# Side-chain edits in a minibinder against adenylate kinase

This site on bacterial adenylate kinase posed a problem of mixed chemistry. Arginines and aspartates lay close together, beside nonpolar side chains and stretches of backbone exposed by glycines. Any binder covering such a surface has to displace water from charged and oily groups alike.

Target sequence: MRIVLLGAPGSGKGTQAKNLITHYGIPQISTGDALRAAVKGGTELGKKAKAAMEAGQLVANEIVIGIVEERLGEADARKGFILDGFPRNAAQADVLEGMLQRLGQPAIDKAIHLHVPDEEIVRRLLERAKIEGRVDDTEPVIRKRIEVYNAETKPLLDYYAAQGKLVTLEGVGDVDAIFASILKVLS

Starting binder, 69 residues: SPLTPEERQKERIKEAVRRAYDKFGEDFSFKVLLAYAKEEGVLSPKSPNYKEDLVEINYEFTEFLQSAQ

In silico complex, binder last:
Amino acid sequence: MRIVLLGAPGSGKGTQAKNLITHYGIPQISTGDALRAAVKGGTELGKKAKAAMEAGQLVANEIVIGIVEERLGEADARKGFILDGFPRNAAQADVLEGMLQRLGQPAIDKAIHLHVPDEEIVRRLLERAKIEGRVDDTEPVIRKRIEVYNAETKPLLDYYAAQGKLVTLEGVGDVDAIFASILKVLS
Amino acid sequence: SPLTPEERQKERIKEAVRRAYDKFGEDFSFKVLLAYAKEEGVLSPKSPNYKEDLVEINYEFTEFLQSAQ
């Protein structure tokens, strides 16, 4: 099972990703965790990334892409995976397709989109900021994050819809009920 | 239950990225973030974890720009 999990900040996709990991016994793969592991493990690309970071420079996109490809080729990921935070746009979805082809792996099975209305996301993130004492997470900042997410994500949703792989589910409601709806789609 | 020192530092770095973005606006850049984080004491060249913190702030900067803009 090879899943792309999509949802705005505050959509609850992190909770559902944990449920899917437990249920299928497959890894969650994120750009950040792959980058951290490559640097810690001292791979060729990890060494290049470390050198850039230690020089106070951003890691080149090509190095980040290569690190993600190496992670997808690891033994536990060859059984399947959940991608969260990558791809974030249609161009990255094309890159992902190329990675899987080079690795001799099946294409993505489903892109699961947890849809939550923007106003509900704003409400959730403001409530979280208040509970956690995050005085800098103001409504304008939160709304800007959502705006950027939506603008980047729309072409990505269209990309997977054109392949017949997109499934949009309501992300409002009980966590277990949402998970049950995801499992039904994947069955 | 209290955050571990590592978890606490990750939260401080995330907070520094958000605060620098709010403060500097269009002038926000990785170099500006590094200078800000050092001034605020979030990054310390004297810390035994400085290199690890540089890696973490680099990652948080990249993630923040792609998700928040």
């Amino acid at each position: 099972m090879r899943i792309v999990l999509l949802g705005a900040p505050g959509s609850g996709k992190g909770t559902q990703a944990k449920n899917l990991i437990t249920h299928y016994g497959i890894p969650q793969i994120s750009t950040g965790d792959a980058l951290r592991a490559a640097v810690k493990g001292g791979t060729e690309l990890g060494k290049k990334a470390k050198a850039a970071m230690e020089a106070g420079q951003l890691v080149a996109n090509e190095i980040v892409i290569g690190i993600v490809e190496e992670r997808l080729g690891e033994a536990d990921a060859r059984k399947g995976f959940i991608l969260d935070g990558f791809p974030r746009n249609a161009a990255q979805a094309d890159v992902l397709e190329g990675m899987l082809q080079r690795l001799g792996q099946p294409a993505i099975d489903k892109a699961i989109h947890l849809h939550v209305p923007d106003e509900e996301i704003v409400r959730r993130l403001l409530e979280r900021a208040k509970i956690e004492g995050r005085v800098d997470d103001t409504e304008p900042v939160i709304r800007k994050r959502i705006e950027v997410y939506n603008a980047e994500t729309k072409p990505l949703l269209d990309y997977y819809a054109a392949q017949g792989k997109l499934v949009t589910l309501e992300g409002v409601g009980d966590v277990d009920a949402i998970f049950a709806s995801i499992l039904k789609v994947l069955s | 239950s209290p955050l571990t020192p590592e978890e606490r530092q990750k939260e401080r770095i995330k907070e520094a990225v958000r605060r620098a973005y709010d403060k500097f606006g269009e002038d926000f850049s990785f170099k500006v973030l590094l200078a800000y984080a050092k001034e605020e004491g979030v990054l310390s060249p004297k810390s035994p974890n400085y290199k690890e913190d540089l890696v973490e702030i680099n990652y948080e900067f990249t993630e923040f720009l792609q998700s928040a803009q």

All structures and outcomes described here came from computation, and none was measured. Each trial was compared with the template, meaning the best design up to that point.

In the starting model, binder helix 1 faced the target's charged R134, D136 and R145. Helix 2 rested on target residues G56 to L58, and helix 3 ran past the target's M53, R36 and R88.

## Helix 3 around target R36

Trial 1 made the edit Y59->L in helix 3, where the tyrosine had lain against target T31, G32 and R36. With this edit, the binder's predicted hold on the target tightened greatly, and the variant became the template.

The pose shifted, and leucine settled against target L35, R36 and M53. Binder T62 reached target L35, and binder E63 met G32 and formed a salt bridge with R36, while binder R19 lost its bridge to target D136. The smaller aliphatic side chain probably suited this nonpolar patch and let the helix seat better.

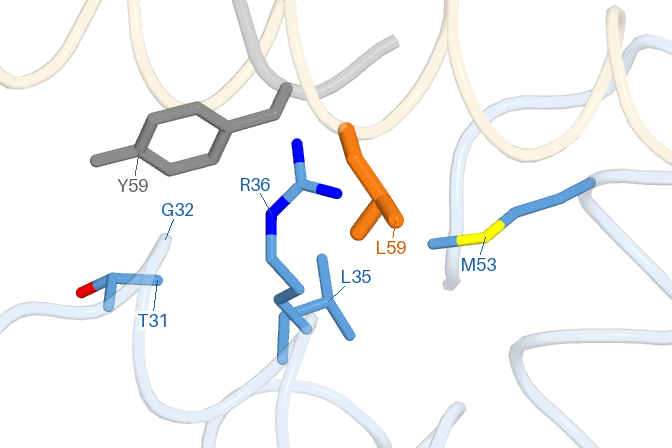
Y59->L is shown with the old side chain in gray, the new one in orange, and target T31, G32, L35, R36 and M53 in blue. Each close-up shows one of several predicted models, with close polar atoms joined by dashes; the text goes by what most predictions agree on, which may be fewer bonds.

Trial 2 introduced E56->D, shortening a helix 3 glutamate that had formed a salt bridge with target R36. Relative to the template, the edit sharply lowered computed affinity and was dropped.

Aspartate found no lasting partner, and binder E60 also lost its bridge to R36. Binder N58 moved its hydrogen bond from the backbone of target Q57 to that of M53. The charge was unchanged, so lost reach was the likely cause.

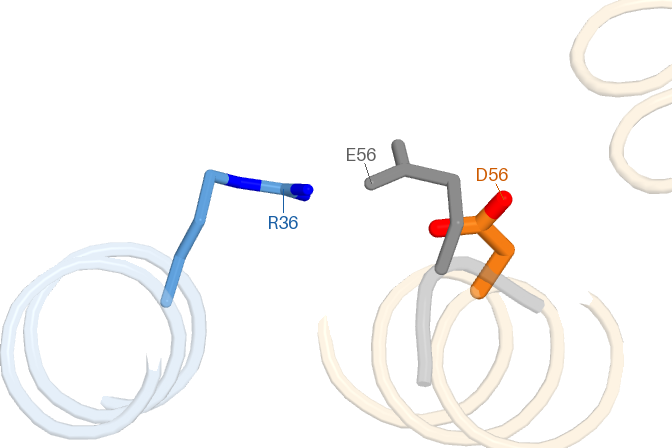
E56->D is shown beside target R36.

## Helix 1 and the charged patches

Trial 3 combined D22->N in helix 1 with E60->D in helix 3. D22 had sat near the like charge of target D137, and E60 had paired with target R36. The edits strengthened predicted binding, and both entered the template.

N22 hydrogen-bonded to target D136, D137 and R145 and touched V141, while binder R18 gained a salt bridge with D136. D60 kept the bridge to R36. Replacing a repelled carboxylate with an amide that can donate hydrogen bonds plausibly helped, though neither edit was tested alone.

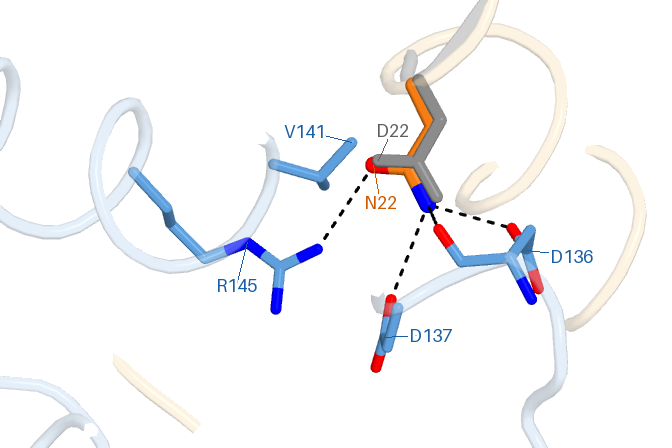
D22->N is shown among target D136, D137, V141 and R145, with the old binder laid onto the new pose.

## The nonpolar face of helices 2 and 3

Trial 4 tested V55->I at a helix 3 position that had rested on target M53. The edit was expected to leave binding about as it was, so the template kept valine.

Isoleucine reached target K50 and E54 as well as M53. Elsewhere, binder Y21 met target R145, while binder N22 lost its hydrogen bond to that residue. The wider contact apparently offered no net advantage.

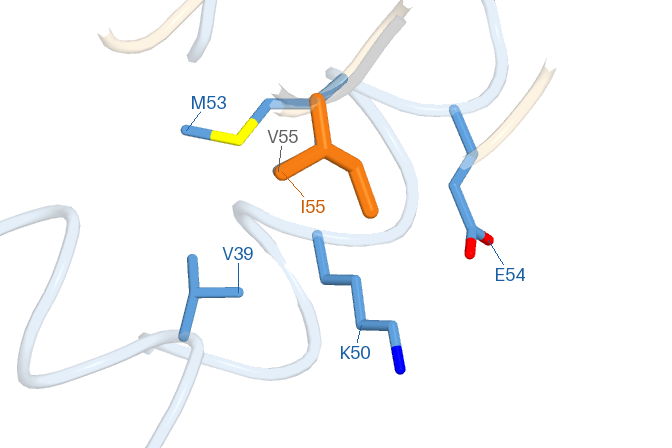
V55->I is shown with target V39, K50, M53 and E54.

Trial 5 paired F30->Y in helix 2 with Q66->A in helix 3. F30 had covered target Q57 and L58, while Q66 had touched target T31 and hydrogen-bonded through its own backbone to R88. With these edits, the modelled hold was essentially unchanged, and neither was retained.

Tyrosine kept the partners of phenylalanine, and alanine lay against target G85. Unless opposing effects cancelled, neither the added hydroxyl nor the lost amide mattered much.

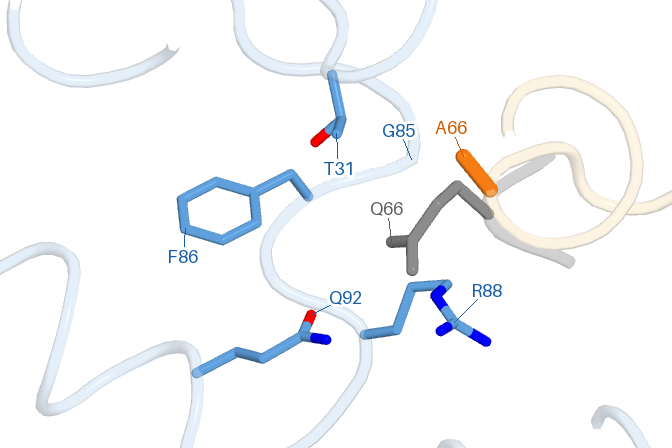
Q66->A is shown near target T31, G85 and R88.

Trial 6 applied L59->Y, restoring tyrosine where leucine had contacted target L35, R36 and M53. Against the template, predicted affinity fell steeply, and leucine stayed.

Tyrosine touched the same target residues, and binder L54 gained contact with target G56, so the contacts alone did not explain the loss. Together with trial 1, the result suggested that a bulky, rigid ring fitted this spot less well than leucine.

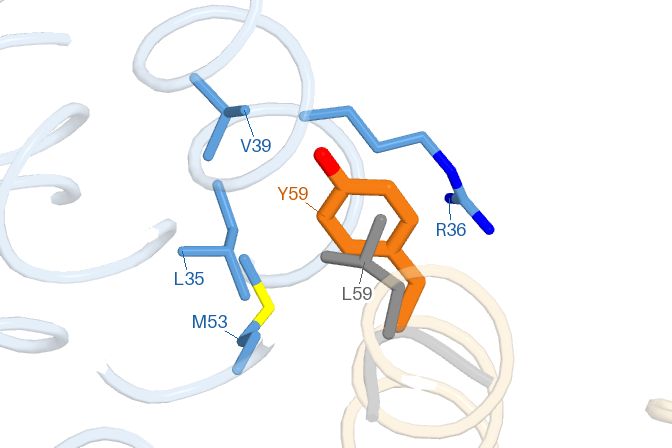
L59->Y is shown against target L35, R36, V39 and M53.

## Polar contacts along helices 1 and 3

Trial 7 made R18->E and N22->L in helix 1. R18 had bridged to target D136 and D137 while lying against the like-charged R134. N22 had hydrogen-bonded to target D136, D137 and R145 and touched V141. The pair greatly weakened computed binding and was set aside.

E18 formed a salt bridge with R134, and L22 kept only the contact with V141. The new bridge probably could not make up for the lost polar network, although the cost could not be divided between the edits.

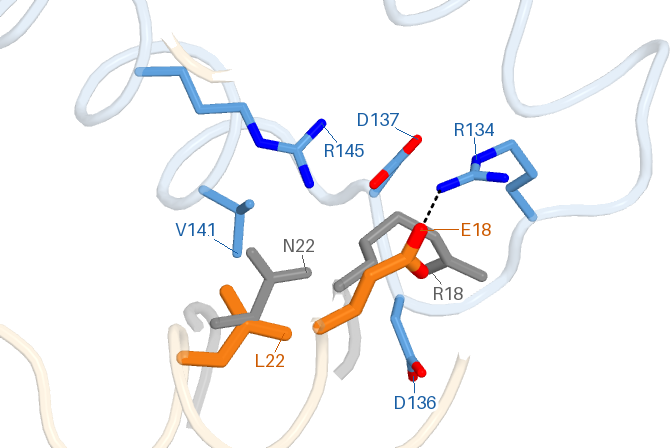
R18->E and N22->L are shown with target R134, D136, D137, V141 and R145.

Trial 8 brought E63->Y and Q66->L into helix 3. E63 had touched target G32 and paired with R36, close to the like charge of D33. Q66 had contacted target T31 and, through its backbone, R88. The edits were expected to weaken binding severely, and the template stood.

Y63 kept G32 but lost the salt bridge, and L66 leaned on T31 and R88. Losing an acid beside R36 or placing a nonpolar group against R88 could each have been costly.

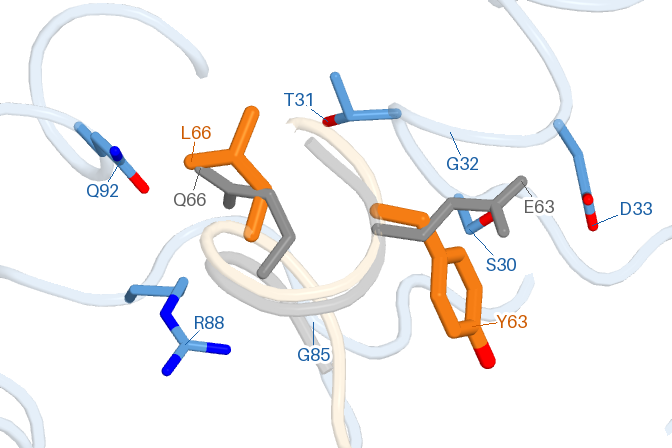
E63->Y and Q66->L are shown near target T31, G32, D33 and R88.

Trial 9 tested L65->S late in helix 3, where the leucine's backbone had hydrogen-bonded to target R88. With serine, the predicted hold stayed much the same, and the edit was not adopted.

Serine only grazed R88. Neither the leucine side chain nor that backbone bond appeared to contribute much.

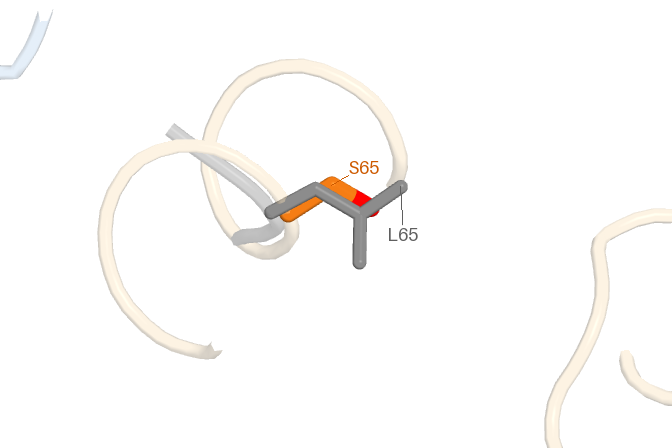
L65->S is shown with no target residue near enough to be drawn.

Trial 10 combined V55->R and E56->K in helix 3, where valine had touched target M53 and glutamate had paired with target R36. Compared with the template, the variant had far lower computed affinity and was discarded.

R55 lay along target K50, M53 and E54, bridging to E54 but approaching the positive charge of K50. K56 had no stable contact, and binder D60 lost its bridge to R36. The loss of pairing at R36 echoed trial 2 and was a likely cause, though R55 may have contributed.

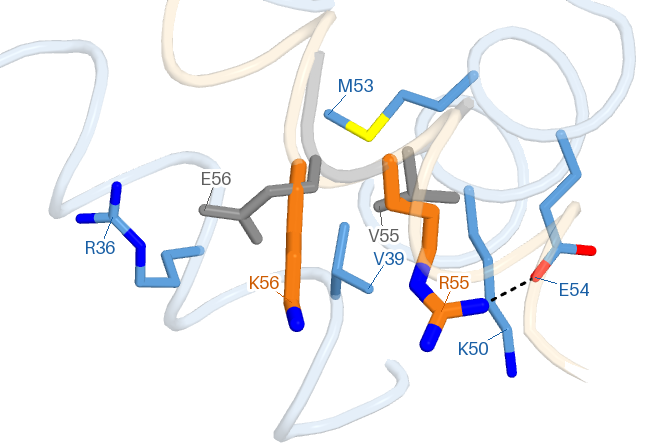
V55->R and E56->K are shown with target R36, K50, M53 and E54.

Trial 11 joined E56->D with S67->E in the loop after helix 3. E56 had bridged to target R36, and S67 had only brushed target R88. The edits weakened predicted binding and were not kept.

D56 again lacked a steady partner, E67 made only glancing contact with target S30, and binder K14 came near the like charge of R36. The short acid at position 56 probably hurt again. The milder loss than in trial 2 could not be credited to E67, because the template also differed.

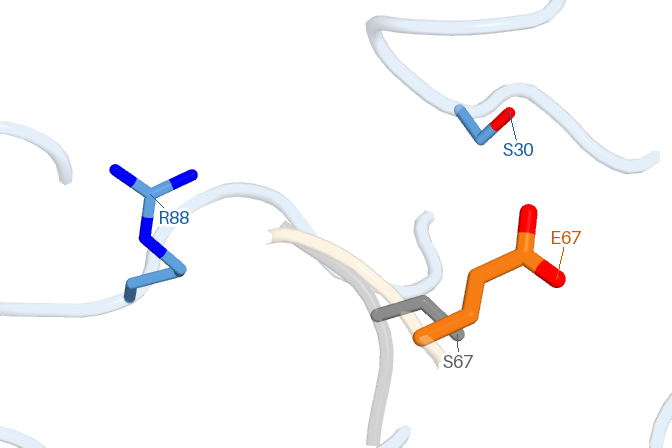
S67->E is shown beside target S30 and R88.

## Around helix 2 and the end of helix 3

Trial 12 made L34->I in helix 2, where leucine had rested on target G56. Binding was expected to remain about as before, and leucine was retained.

Isoleucine made no persistent contact with the target, which suggested that the contact with G56 was worth little.

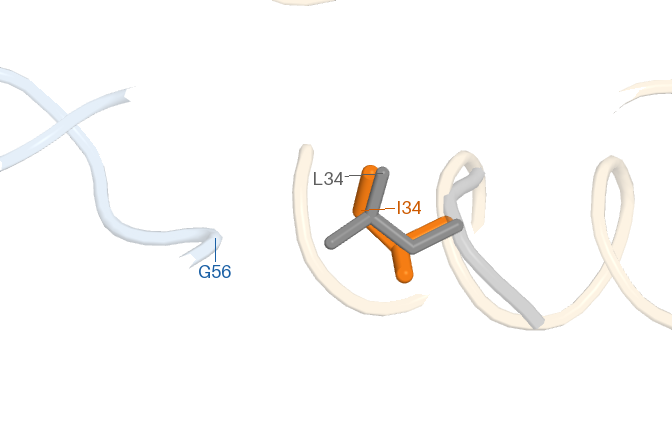
L34->I is shown near target G56.

Trial 13 introduced Q66->D, replacing the glutamine that had touched target T31 and bonded through its backbone to R88. With this edit, the modelled hold tightened, and the variant became the template.

Aspartate formed a salt bridge with target R88, nestled against S30 and T31, and hydrogen-bonded to S30 and the backbone of T31 and G32. Binder Y21, L54 and T62 gained contacts with target R145, G56 and T31, respectively. Backbone NH groups, a hydroxyl and an arginine make a natural home for an anion, which probably explained a gain not seen in the alanine or leucine variants.

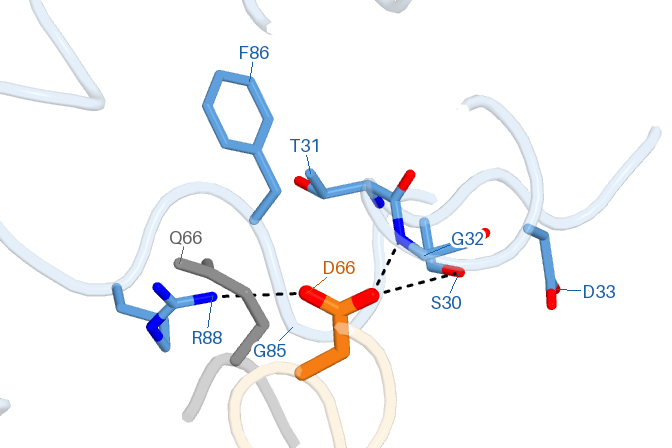
Q66->D is shown among target S30, T31, G32 and R88.

Trial 14 placed G25->I in the loop between helices 1 and 2, where glycine had made no regular contact with the target. With the template as the baseline, the edit greatly lowered predicted affinity and was rejected.

Isoleucine found no steady partner either. Binder R18 lost its contact with target R134 and its bridge to D136, although binder E56 gained a bridge to target K40. Glycine allows backbone angles that isoleucine disfavors, so a strained turn may have displaced helix 1.

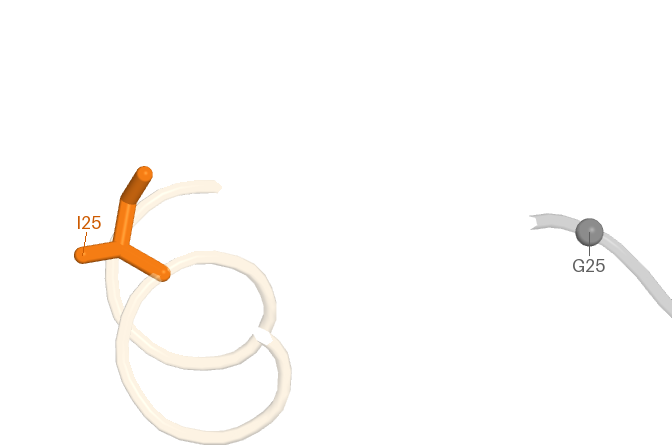
G25->I is shown with the old binder laid onto the new pose and no target residue close enough to be drawn.

Trial 15 tested F30->L in helix 2, where the ring had lain over target Q57 and L58. The edit left computed binding about unchanged, and phenylalanine stayed.

Leucine kept both partners, although binder L54 lost touch with target G56, and binder F61 with target L58. An aromatic ring seemed unnecessary here.

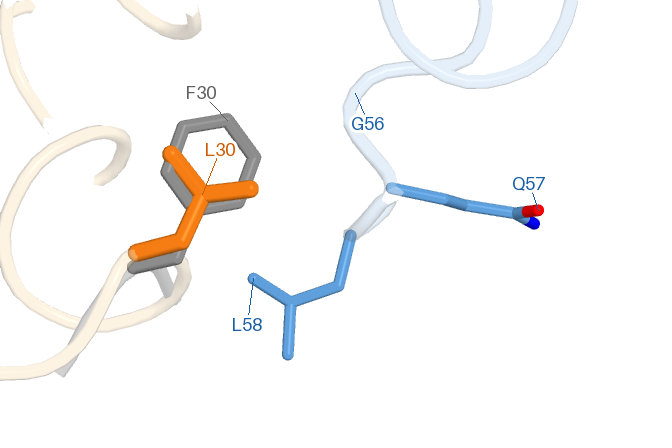
F30->L is shown with target G56, Q57 and L58.

Trial 16 made T62->Q in helix 3, where threonine had contacted target T31, G32 and L35. The edit was expected to make little difference to binding and was not carried forward.

Glutamine kept only the contact with L35, so contact with T31 and G32 from this position appeared dispensable.

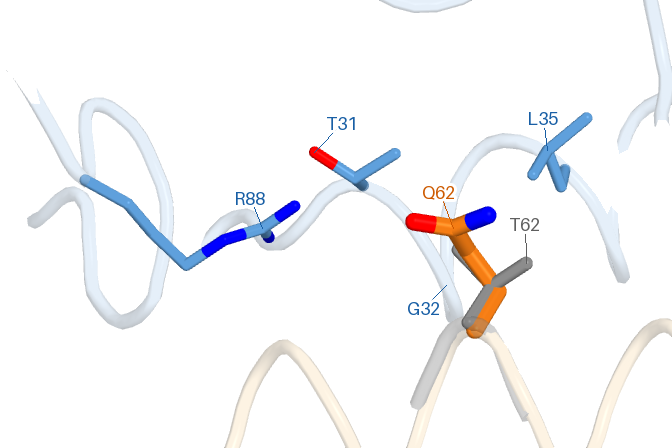
T62->Q is shown near target T31, G32, L35 and R88.

## The whole interface

The best design was the template from trial 13, carrying D22->N, Y59->L, E60->D and Q66->D. It ranked far above the start in predicted binding, and its interface was modelled with confidence.

Final sequence: SPLTPEERQKERIKEAVRRAYNKFGEDFSFKVLLAYAKEEGVLSPKSPNYKEDLVEINLDFTEFLDSAQ

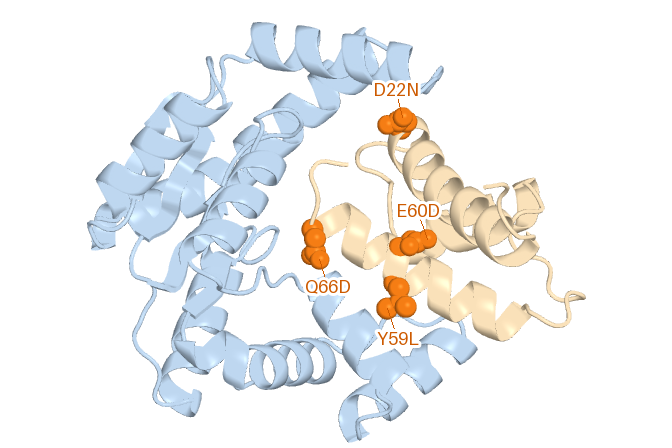
The final complex is shown with the target in pale blue, the binder in pale orange, and side chains that differ from the start as orange spheres.

The predictions favored a helix 3 with compact nonpolar packing flanked by acids. At binder position 59, leucine suited target L35 and M53 far better than tyrosine. Acids at binder positions 56, 60 and 63 surrounded target R36, with position 56 needing the reach of glutamate while aspartate sufficed at 60. Position 66 did best with aspartate, facing target R88 and the backbone of T31 and G32.

On helix 1, the favored designs set binder R18 and N22 against the target's D136 region and kept glycine in the turn at position 25. Binder positions 30, 34, 62 and 65 tolerated the replacements tried, as position 55 did isoleucine. The predictions argued against shortening E56 or putting isoleucine in the turn, and against the paired edits that brought positive charge toward target R36 or traded polar contacts for hydrophobic side chains.